Side-chain requirements of a minibinder for a bacterial tetratricopeptide repeat protein

A helical surface that mixes acidic, basic and nonpolar side chains poses a problem of register: a binder must cover the nonpolar parts while giving the neighboring charges suitable partners. Such a site, on a bacterial tetratricopeptide repeat protein, was the target of a 64-residue helical minibinder. All structures and binding effects described here came from computation, and none was measured.

Target sequence: MTRIGQTRMLLHGGDREEARNRFGELWQRLAVDGAPLHRCTLAHYMADAQDDPYDELAWDLRALTAAEGSEGRGDAALRALYPSLHLNLAADYVKLRRPDAARVHLDRARAASHALHDDGYGNGVRAAIARLTERLGTQ

Starting binder: MSRKERLIKEAEELAEKMSPEQAKIFRNKFNRRLKEVEEAGGSEEALDILEDFLNVQKEDVKNQ

Modelled complex:
């Protein structure tokens, strides 16, 4: 946890390559025994550290994969991330000019939106889903 | 051989490169996504997403 926080600070300080290296080391350690929320969070931060949209997609897929299979275990924090996990994937597919795949994930984000709390984070995710829906609605 | 059948074969080949514990987890997650493809009628966009998942898993095996 503290190492993830320290590495996140490197990313915000603009040292993206060092952040990617440190996140990669942490990912290796979490591969077998890491809690799903920790692996999901780490993969999301790694996606934010990427400059290449293909690499960003790959890390957002890893984040979703880390979360899968745990949503039925009553982990409310993890369930609340599902809309944003799918929203991030939809946005990645838009960047890669793959709108049909983007719509699949956008639909999943919308279907999962009931897990969002009525707070600043949840309202932000709802607004982002609505904006992307409008952007893709010409199809 | 259909695109779906090819992806299943590739997933099986990839699982052979994993530890037994990792392979069990991988197969469970792959089969879950395969069910989603089938529920979507085998659409090309659903298969694209399954293939992207598989390609990411291949990279993880290569780098571990």

Each variant was compared with the reference, meaning the best design up to that point. Binder residues are spelled out below, and three-letter names denote target residues.

1. The first variant changed lysine 29 to methionine, isoleucine 49 to valine, phenylalanine 53 to leucine and glutamate 59 to lysine. The lysine, on helix 2, had hydrogen-bonded to the Thr65 backbone. On helix 3, the isoleucine had packed against Tyr93, Ala101, Val104 and His105, the phenylalanine had met Thr65, and the glutamate had grazed Arg62. The set was computed to be unfavorable. No reliable complex emerged, although a new positive charge near Arg62 was a plausible liability.

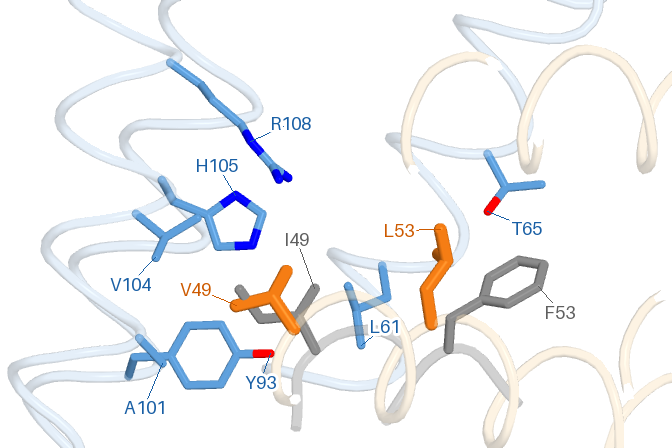
Isoleucine 49 to valine and phenylalanine 53 to leucine near Thr65, Tyr93 and Val104, with old side chains gray, new ones orange and target residues blue. Dashes in these pictures mark polar contacts in a single prediction; some don't hold up in repeat predictions, and the text doesn't count them.

2. Glutamate 59 to aspartate was paired with aspartate 60 to serine. Position 59 had only brushed Arg62, whereas aspartate 60 had packed against it and formed a salt bridge. The computed effect was strongly unfavorable, and the binder's placement became uncertain. Serine could not supply the lost charge, and the shorter acid at 59 may have been unable to compensate.

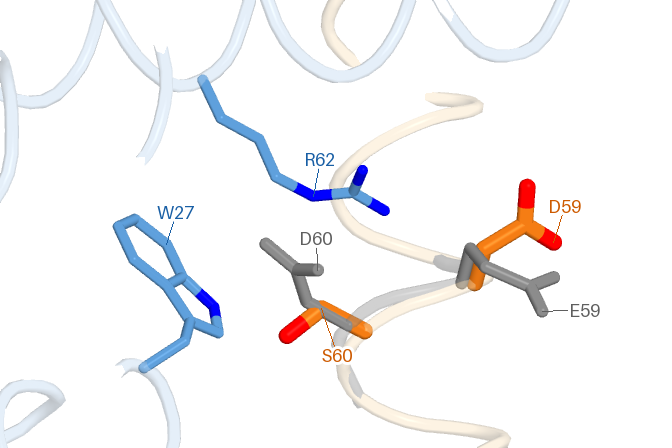
Glutamate 59 to aspartate and aspartate 60 to serine, overlaid on the reference pose, with Trp27 and Arg62.

3. Arginine 33 to leucine and aspartate 60 to threonine replaced two charged residues. The arginine had bonded to Thr65 and paired with Glu68, and the aspartate had paired with Arg62. This variant, too, was computed to be strongly unfavorable. It had no dependable pose, perhaps because both binding helices had given up a salt bridge.

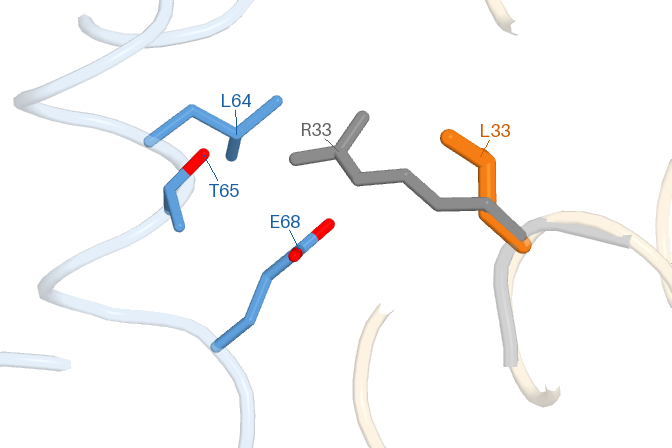
Arginine 33 to leucine, overlaid on the reference pose, with Leu64, Thr65 and Glu68.

4. The next mutations were asparagine 28 to arginine, lysine 29 to glutamine and isoleucine 49 to valine. The asparagine had lacked a steady partner, the lysine had lain near the like-charged Arg39, and the isoleucine had occupied the patch around Val104. The combination was computed to be favorable and became the reference. Valine kept the same neighbors, arginine grazed Ser70, and glutamine lightly met Thr65, Glu68 and Gly69. Elsewhere, aspartate 52 gained packing on Tyr93, while arginine 32 lost its bridge to Glu71. Relief of repulsion from Arg39 may have helped, but the first variant had also removed that lysine and introduced the valine, so neither change guaranteed a gain.

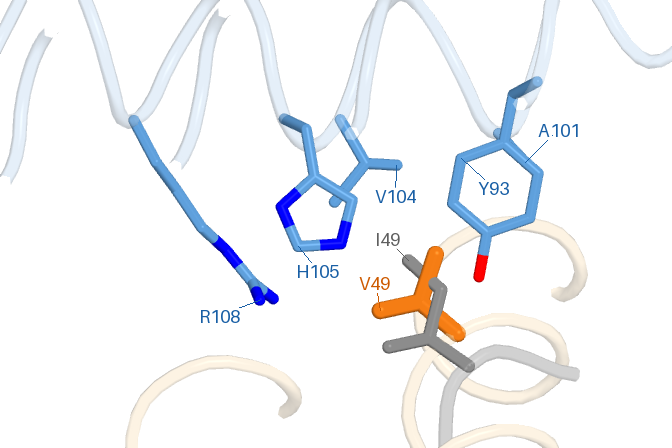
Isoleucine 49 to valine among Tyr93, Ala101, Val104 and His105.

5. Isoleucine 25 to glutamate, arginine 32 to glutamine, glutamate 45 to serine and asparagine 55 to glutamate followed. Positions 25 and 55 had made no steady contact, the arginine had skimmed Glu68, and glutamate 45 had rested on Val104 and the like-charged Asp100. The outcome was computed to be favorable, and all four were carried forward. Glutamate 25 packed against Gly69 and Ser70, hydrogen-bonding to the latter's side chain and backbone, while arginine 28 gained a bond to the Glu68 backbone. Serine 45 still met Asp100, glutamate 55 grazed Tyr54, and glutamine 32 had no steady partner. New hydrogen bonds and the separation of two acids offered likely explanations.

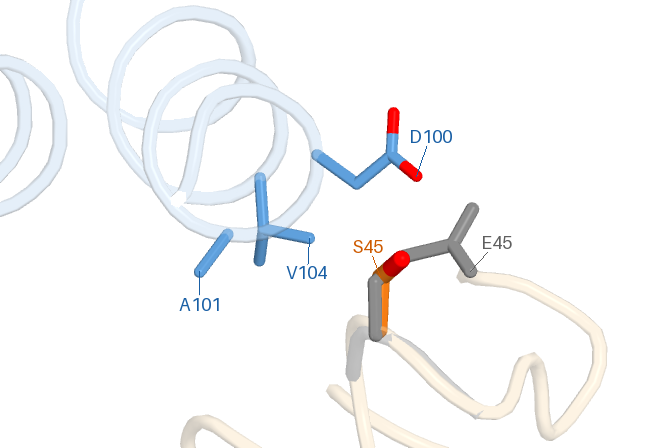
Glutamate 45 to serine beside Asp100, Ala101 and Val104.

6. This variant changed glutamine 29 to leucine, arginine 33 to asparagine and valine 49 to leucine. The glutamine had bonded to the Thr65 backbone and packed on Glu68, the arginine had bridged to Glu68, and the valine had sat against the Val104 patch. Computation found the set strongly unfavorable. Both leucines preserved the packing, but the hydrogen bond disappeared, asparagine found no steady partner, and glutamate 36 lost its packing on Arg108. The missing polar contacts probably mattered.

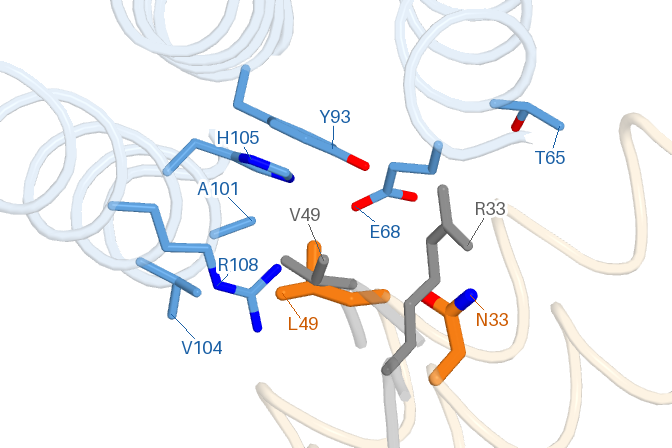
Valine 49 to leucine and arginine 33 to asparagine, with Thr65, Glu68, Tyr93 and Val104.

7. Helix 3 received alanine 46 to tryptophan, valine 49 to lysine, valine 56 to tyrosine and aspartate 60 to tryptophan. Alanine had grazed Val104 beside the patch held by valine 49; valine 56 had packed against Ala58, Leu61 and Arg62; aspartate had paired with Arg62. These were computed to be strongly unfavorable. No convincing pose remained, plausibly because three large rings crowded the interface and a charge faced a largely nonpolar patch.

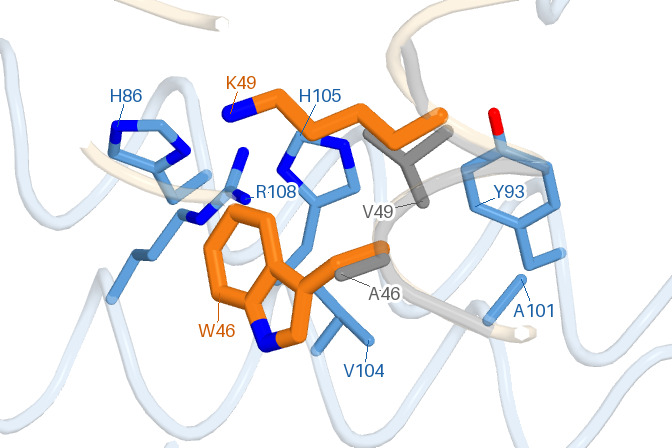
Valine 49 to lysine and alanine 46 to tryptophan, overlaid on the reference pose, with Tyr93, Val104 and His105.

8. Glutamate 25 to arginine came with phenylalanine 53 to methionine, glutamate 55 to proline and glutamine 57 to methionine. Glutamate 25 had bonded to Ser70, while the others had lightly touched Leu61 and Thr65, Tyr54, and Thr65, respectively. The net change was computed to be unfavorable. Arginine 25 left Ser70 for Glu68 and the Ala31 backbone, approaching Arg39, and binder residues 28 and 29 rearranged their contacts. Methionine 53 changed little, and methionine 57 packed on Arg62 and Thr65. Repulsion from Arg39, the lost Ser70 bonds or a proline within helix 3 could have outweighed the new contacts.

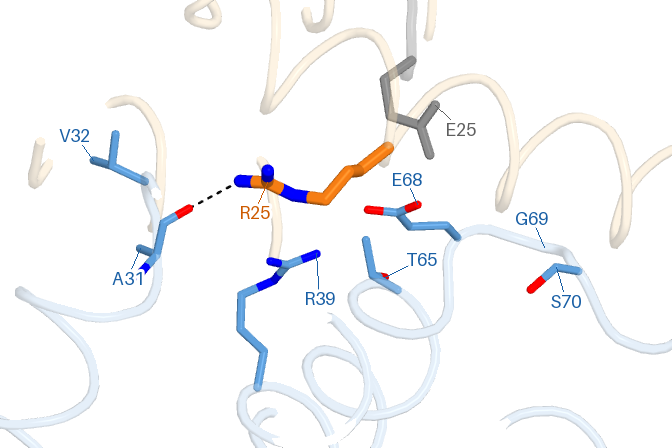
Glutamate 25 to arginine with Ala31, Arg39, Glu68 and Ser70.

9. The mutations here were glutamine 29 to alanine, asparagine 31 to glutamate, valine 56 to glutamate and glutamate 59 to leucine. Glutamine had engaged Thr65 and Glu68, asparagine had no steady partner, valine had covered Ala58 and Leu61, and glutamate 59 had by now formed a bridge to Arg62. A strongly unfavorable effect was computed, with no trustworthy pose. Placing an acid against nonpolar residues while removing two polar contacts was probably costly.

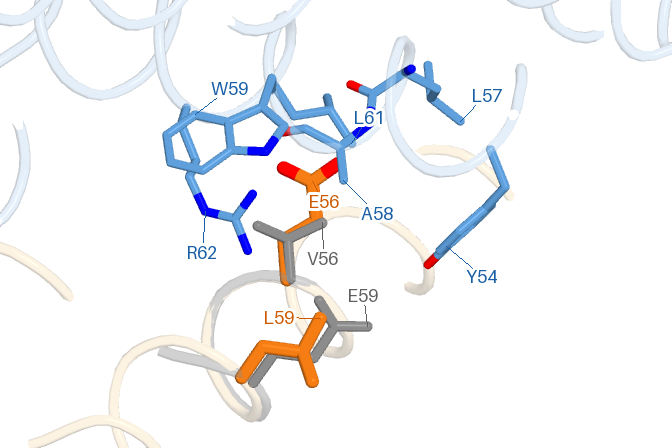
Valine 56 to glutamate and glutamate 59 to leucine, overlaid on the reference pose, with Ala58, Leu61 and Arg62.

10. Serine 2 to threonine accompanied glutamate 36 to glutamine. The serine, in a loop, had made no steady target contact; the glutamate had packed on Arg108 and formed a salt bridge with it. The pair was computed to be favorable and defined the new reference. Glutamine retained the packing and hydrogen-bonded to Arg108, while threonine made no steady contact. A neutral amide may have been cheaper to desolvate, although its effect was not isolated.

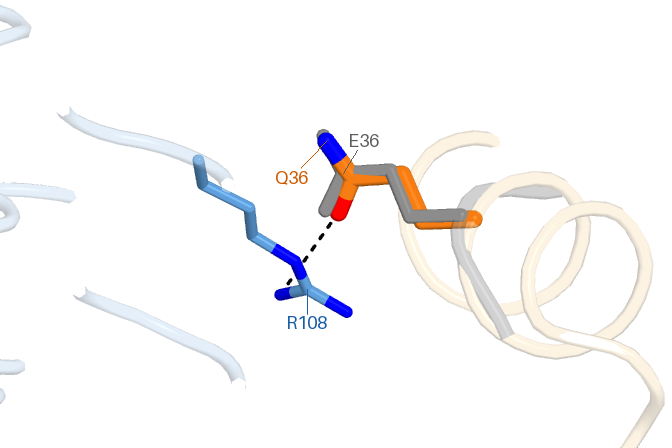
Glutamate 36 to glutamine beside Arg108.

11. Glutamate 16 to lysine and glutamate 21 to lysine, both at positions without steady contacts, were combined with glutamine 36 to glutamate, at the residue bonded to Arg108. This was computed to be unfavorable. The salt bridge returned, lysine 21 brushed Glu71, and lysine 16 found no partner. The result fitted a preference for the amide, but the two charge reversals could also have contributed.

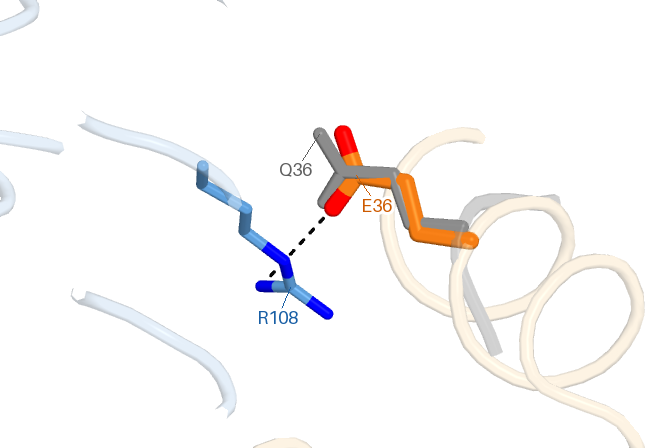
Glutamine 36 to glutamate beside Arg108.

12. Arginine 33 to valine, aspartate 52 to valine and aspartate 60 to tyrosine replaced the partners of Glu68, Arg98 and Arg62, respectively. Aspartate 52 had also packed on and hydrogen-bonded to Tyr93. The computed result was strongly unfavorable. The complex could not be modelled with confidence, probably because three salt bridges were removed together.

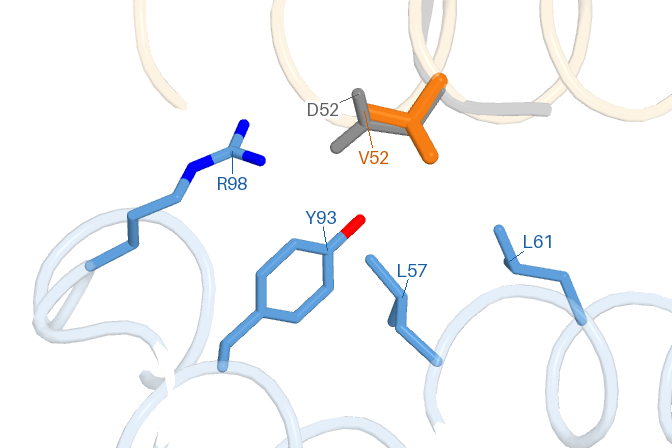
Aspartate 52 to valine, overlaid on the reference pose, with Leu57, Leu61, Tyr93 and Arg98.

13. Alanine 23 to arginine was tested with glutamine 36 to glutamate. Alanine had no steady partner, and glutamine had bonded to Arg108. The pair was computed to be strongly unfavorable. Arginine made no steady contact, and glutamate 25 gained packing on Ser70. Glutamate 36 again bridged to Arg108, but here also lay near Glu68. That repulsion suggested another drawback of the acid, though the contacts did not clearly explain so large a loss.

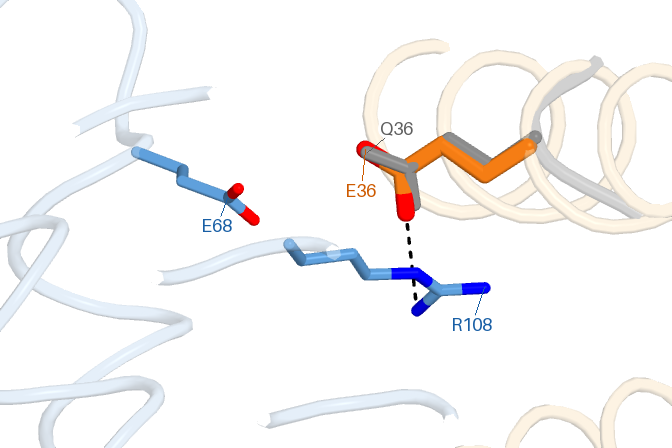
Glutamine 36 to glutamate with Glu68 and Arg108.

14. Arginine 28 to methionine, alanine 46 to proline, glutamate 59 to lysine and aspartate 60 to histidine were introduced together. The arginine had bonded to the Glu68 backbone and packed on Ser70 and the like-charged Arg73. Alanine had skimmed Val104, and both acids had paired with Arg62. The variant was computed to be strongly unfavorable and lacked a reliable pose. Arg62 probably faced repulsion in place of attraction, and proline may have distorted helix 3.

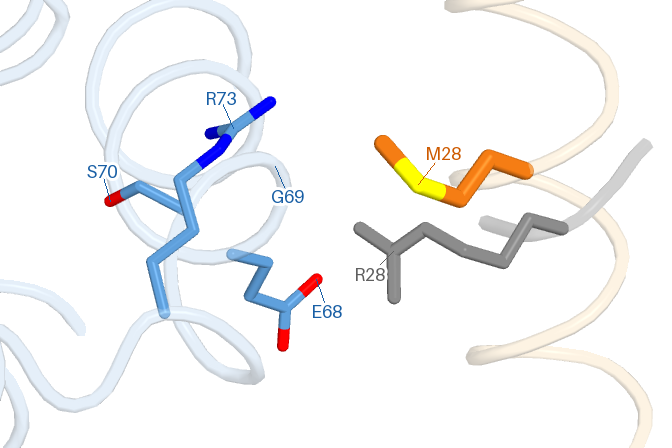
Arginine 28 to methionine with Glu68, Gly69, Ser70 and Arg73.

15. Glutamate 25 to threonine, arginine 28 to glutamine and aspartate 60 to methionine altered residues bonded to Ser70, the Glu68 backbone and Arg62, respectively. Their joint effect was computed to be strongly unfavorable. Threonine only grazed Gly69, glutamine had no steady contact, and methionine packed on Arg62 without a salt bridge. Packing alone apparently could not replace the polar contacts.

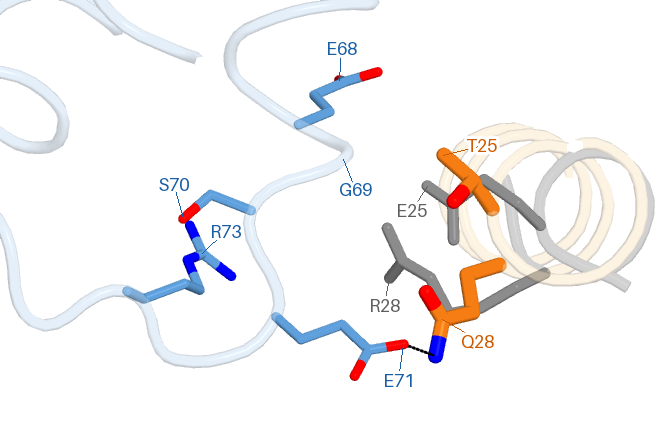
Arginine 28 to glutamine and glutamate 25 to threonine with Glu68, Gly69, Ser70 and Arg73.

16. Valine 49 to alanine, aspartate 52 to glutamine and phenylalanine 53 to tyrosine fell in the middle of helix 3. Valine had covered the Val104 patch, aspartate had engaged Tyr93 and Arg98, and phenylalanine had brushed Leu61 and Thr65. Computation gave a strongly unfavorable result and no well-defined pose. Alanine may have underfilled the patch, while glutamine offered Arg98 no countercharge.

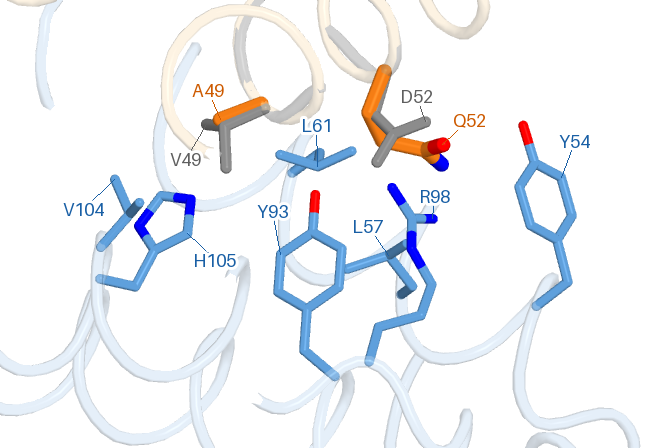
Valine 49 to alanine and aspartate 52 to glutamine, overlaid on the reference pose, with Tyr93, Arg98 and Val104.

17. Glutamine 29 to serine, serine 45 to phenylalanine and valine 49 to isoleucine changed residues that had met Thr65 and Glu68, Asp100, and the Val104 patch, respectively. The set was computed to be strongly unfavorable, leaving the binding mode unresolved. Since the starting design had accommodated isoleucine, likelier causes were the ring beside Asp100 or the shorter reach at position 29.

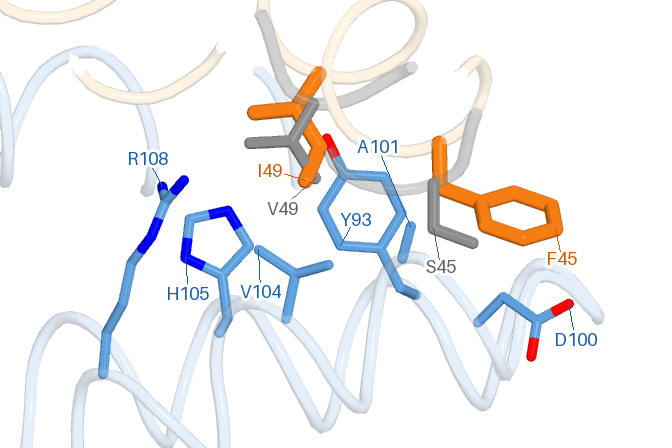
Valine 49 to isoleucine and serine 45 to phenylalanine with Tyr93, Asp100, Val104 and His105.

The best design was variant 10, which accumulated the mutations of variants 4, 5 and 10. It was computed to be far more favorable than the start, with a confidently predicted interface in which glutamine 32 also hydrogen-bonded to Glu68.

Final binder: MTRKERLIKEAEELAEKMSPEQAKEFRRQFNQRLKQVEEAGGSESALDVLEDFLEVQKEDVKNQ

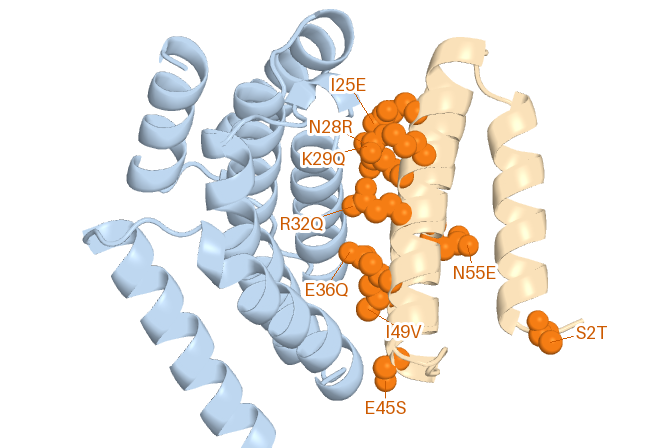
The final complex, with the target pale blue, the binder pale orange and side chains that differ from the start shown as orange spheres.

Because mutations always came in groups, individual preferences remained inferences. On binder helix 3, the predictions favored compact nonpolar residues, with valine 49 against Tyr93, Ala101, Val104 and His105, and valine 56 against Ala58, Leu61 and Arg62. They also favored aspartate 52 for Tyr93 and Arg98, acids at 59 and 60 for Arg62, and a small neutral residue at 45 beside Asp100. Every variant that replaced aspartate 60 was computed to be strongly unfavorable.

On helix 2, the predictions favored polar side chains with sufficient reach: glutamate 25 for Ser70, arginine 28 and glutamine 29 for the Glu68 and Thr65 backbones, arginine 33 for the Glu68 charge, and glutamine rather than glutamate at 36 for Arg108. They argued against trading these polar contacts for nonpolar packing, placing charges or large rings at the valine positions, introducing prolines into helix 3, and bringing like charges close to Arg39, Arg62 or Asp100.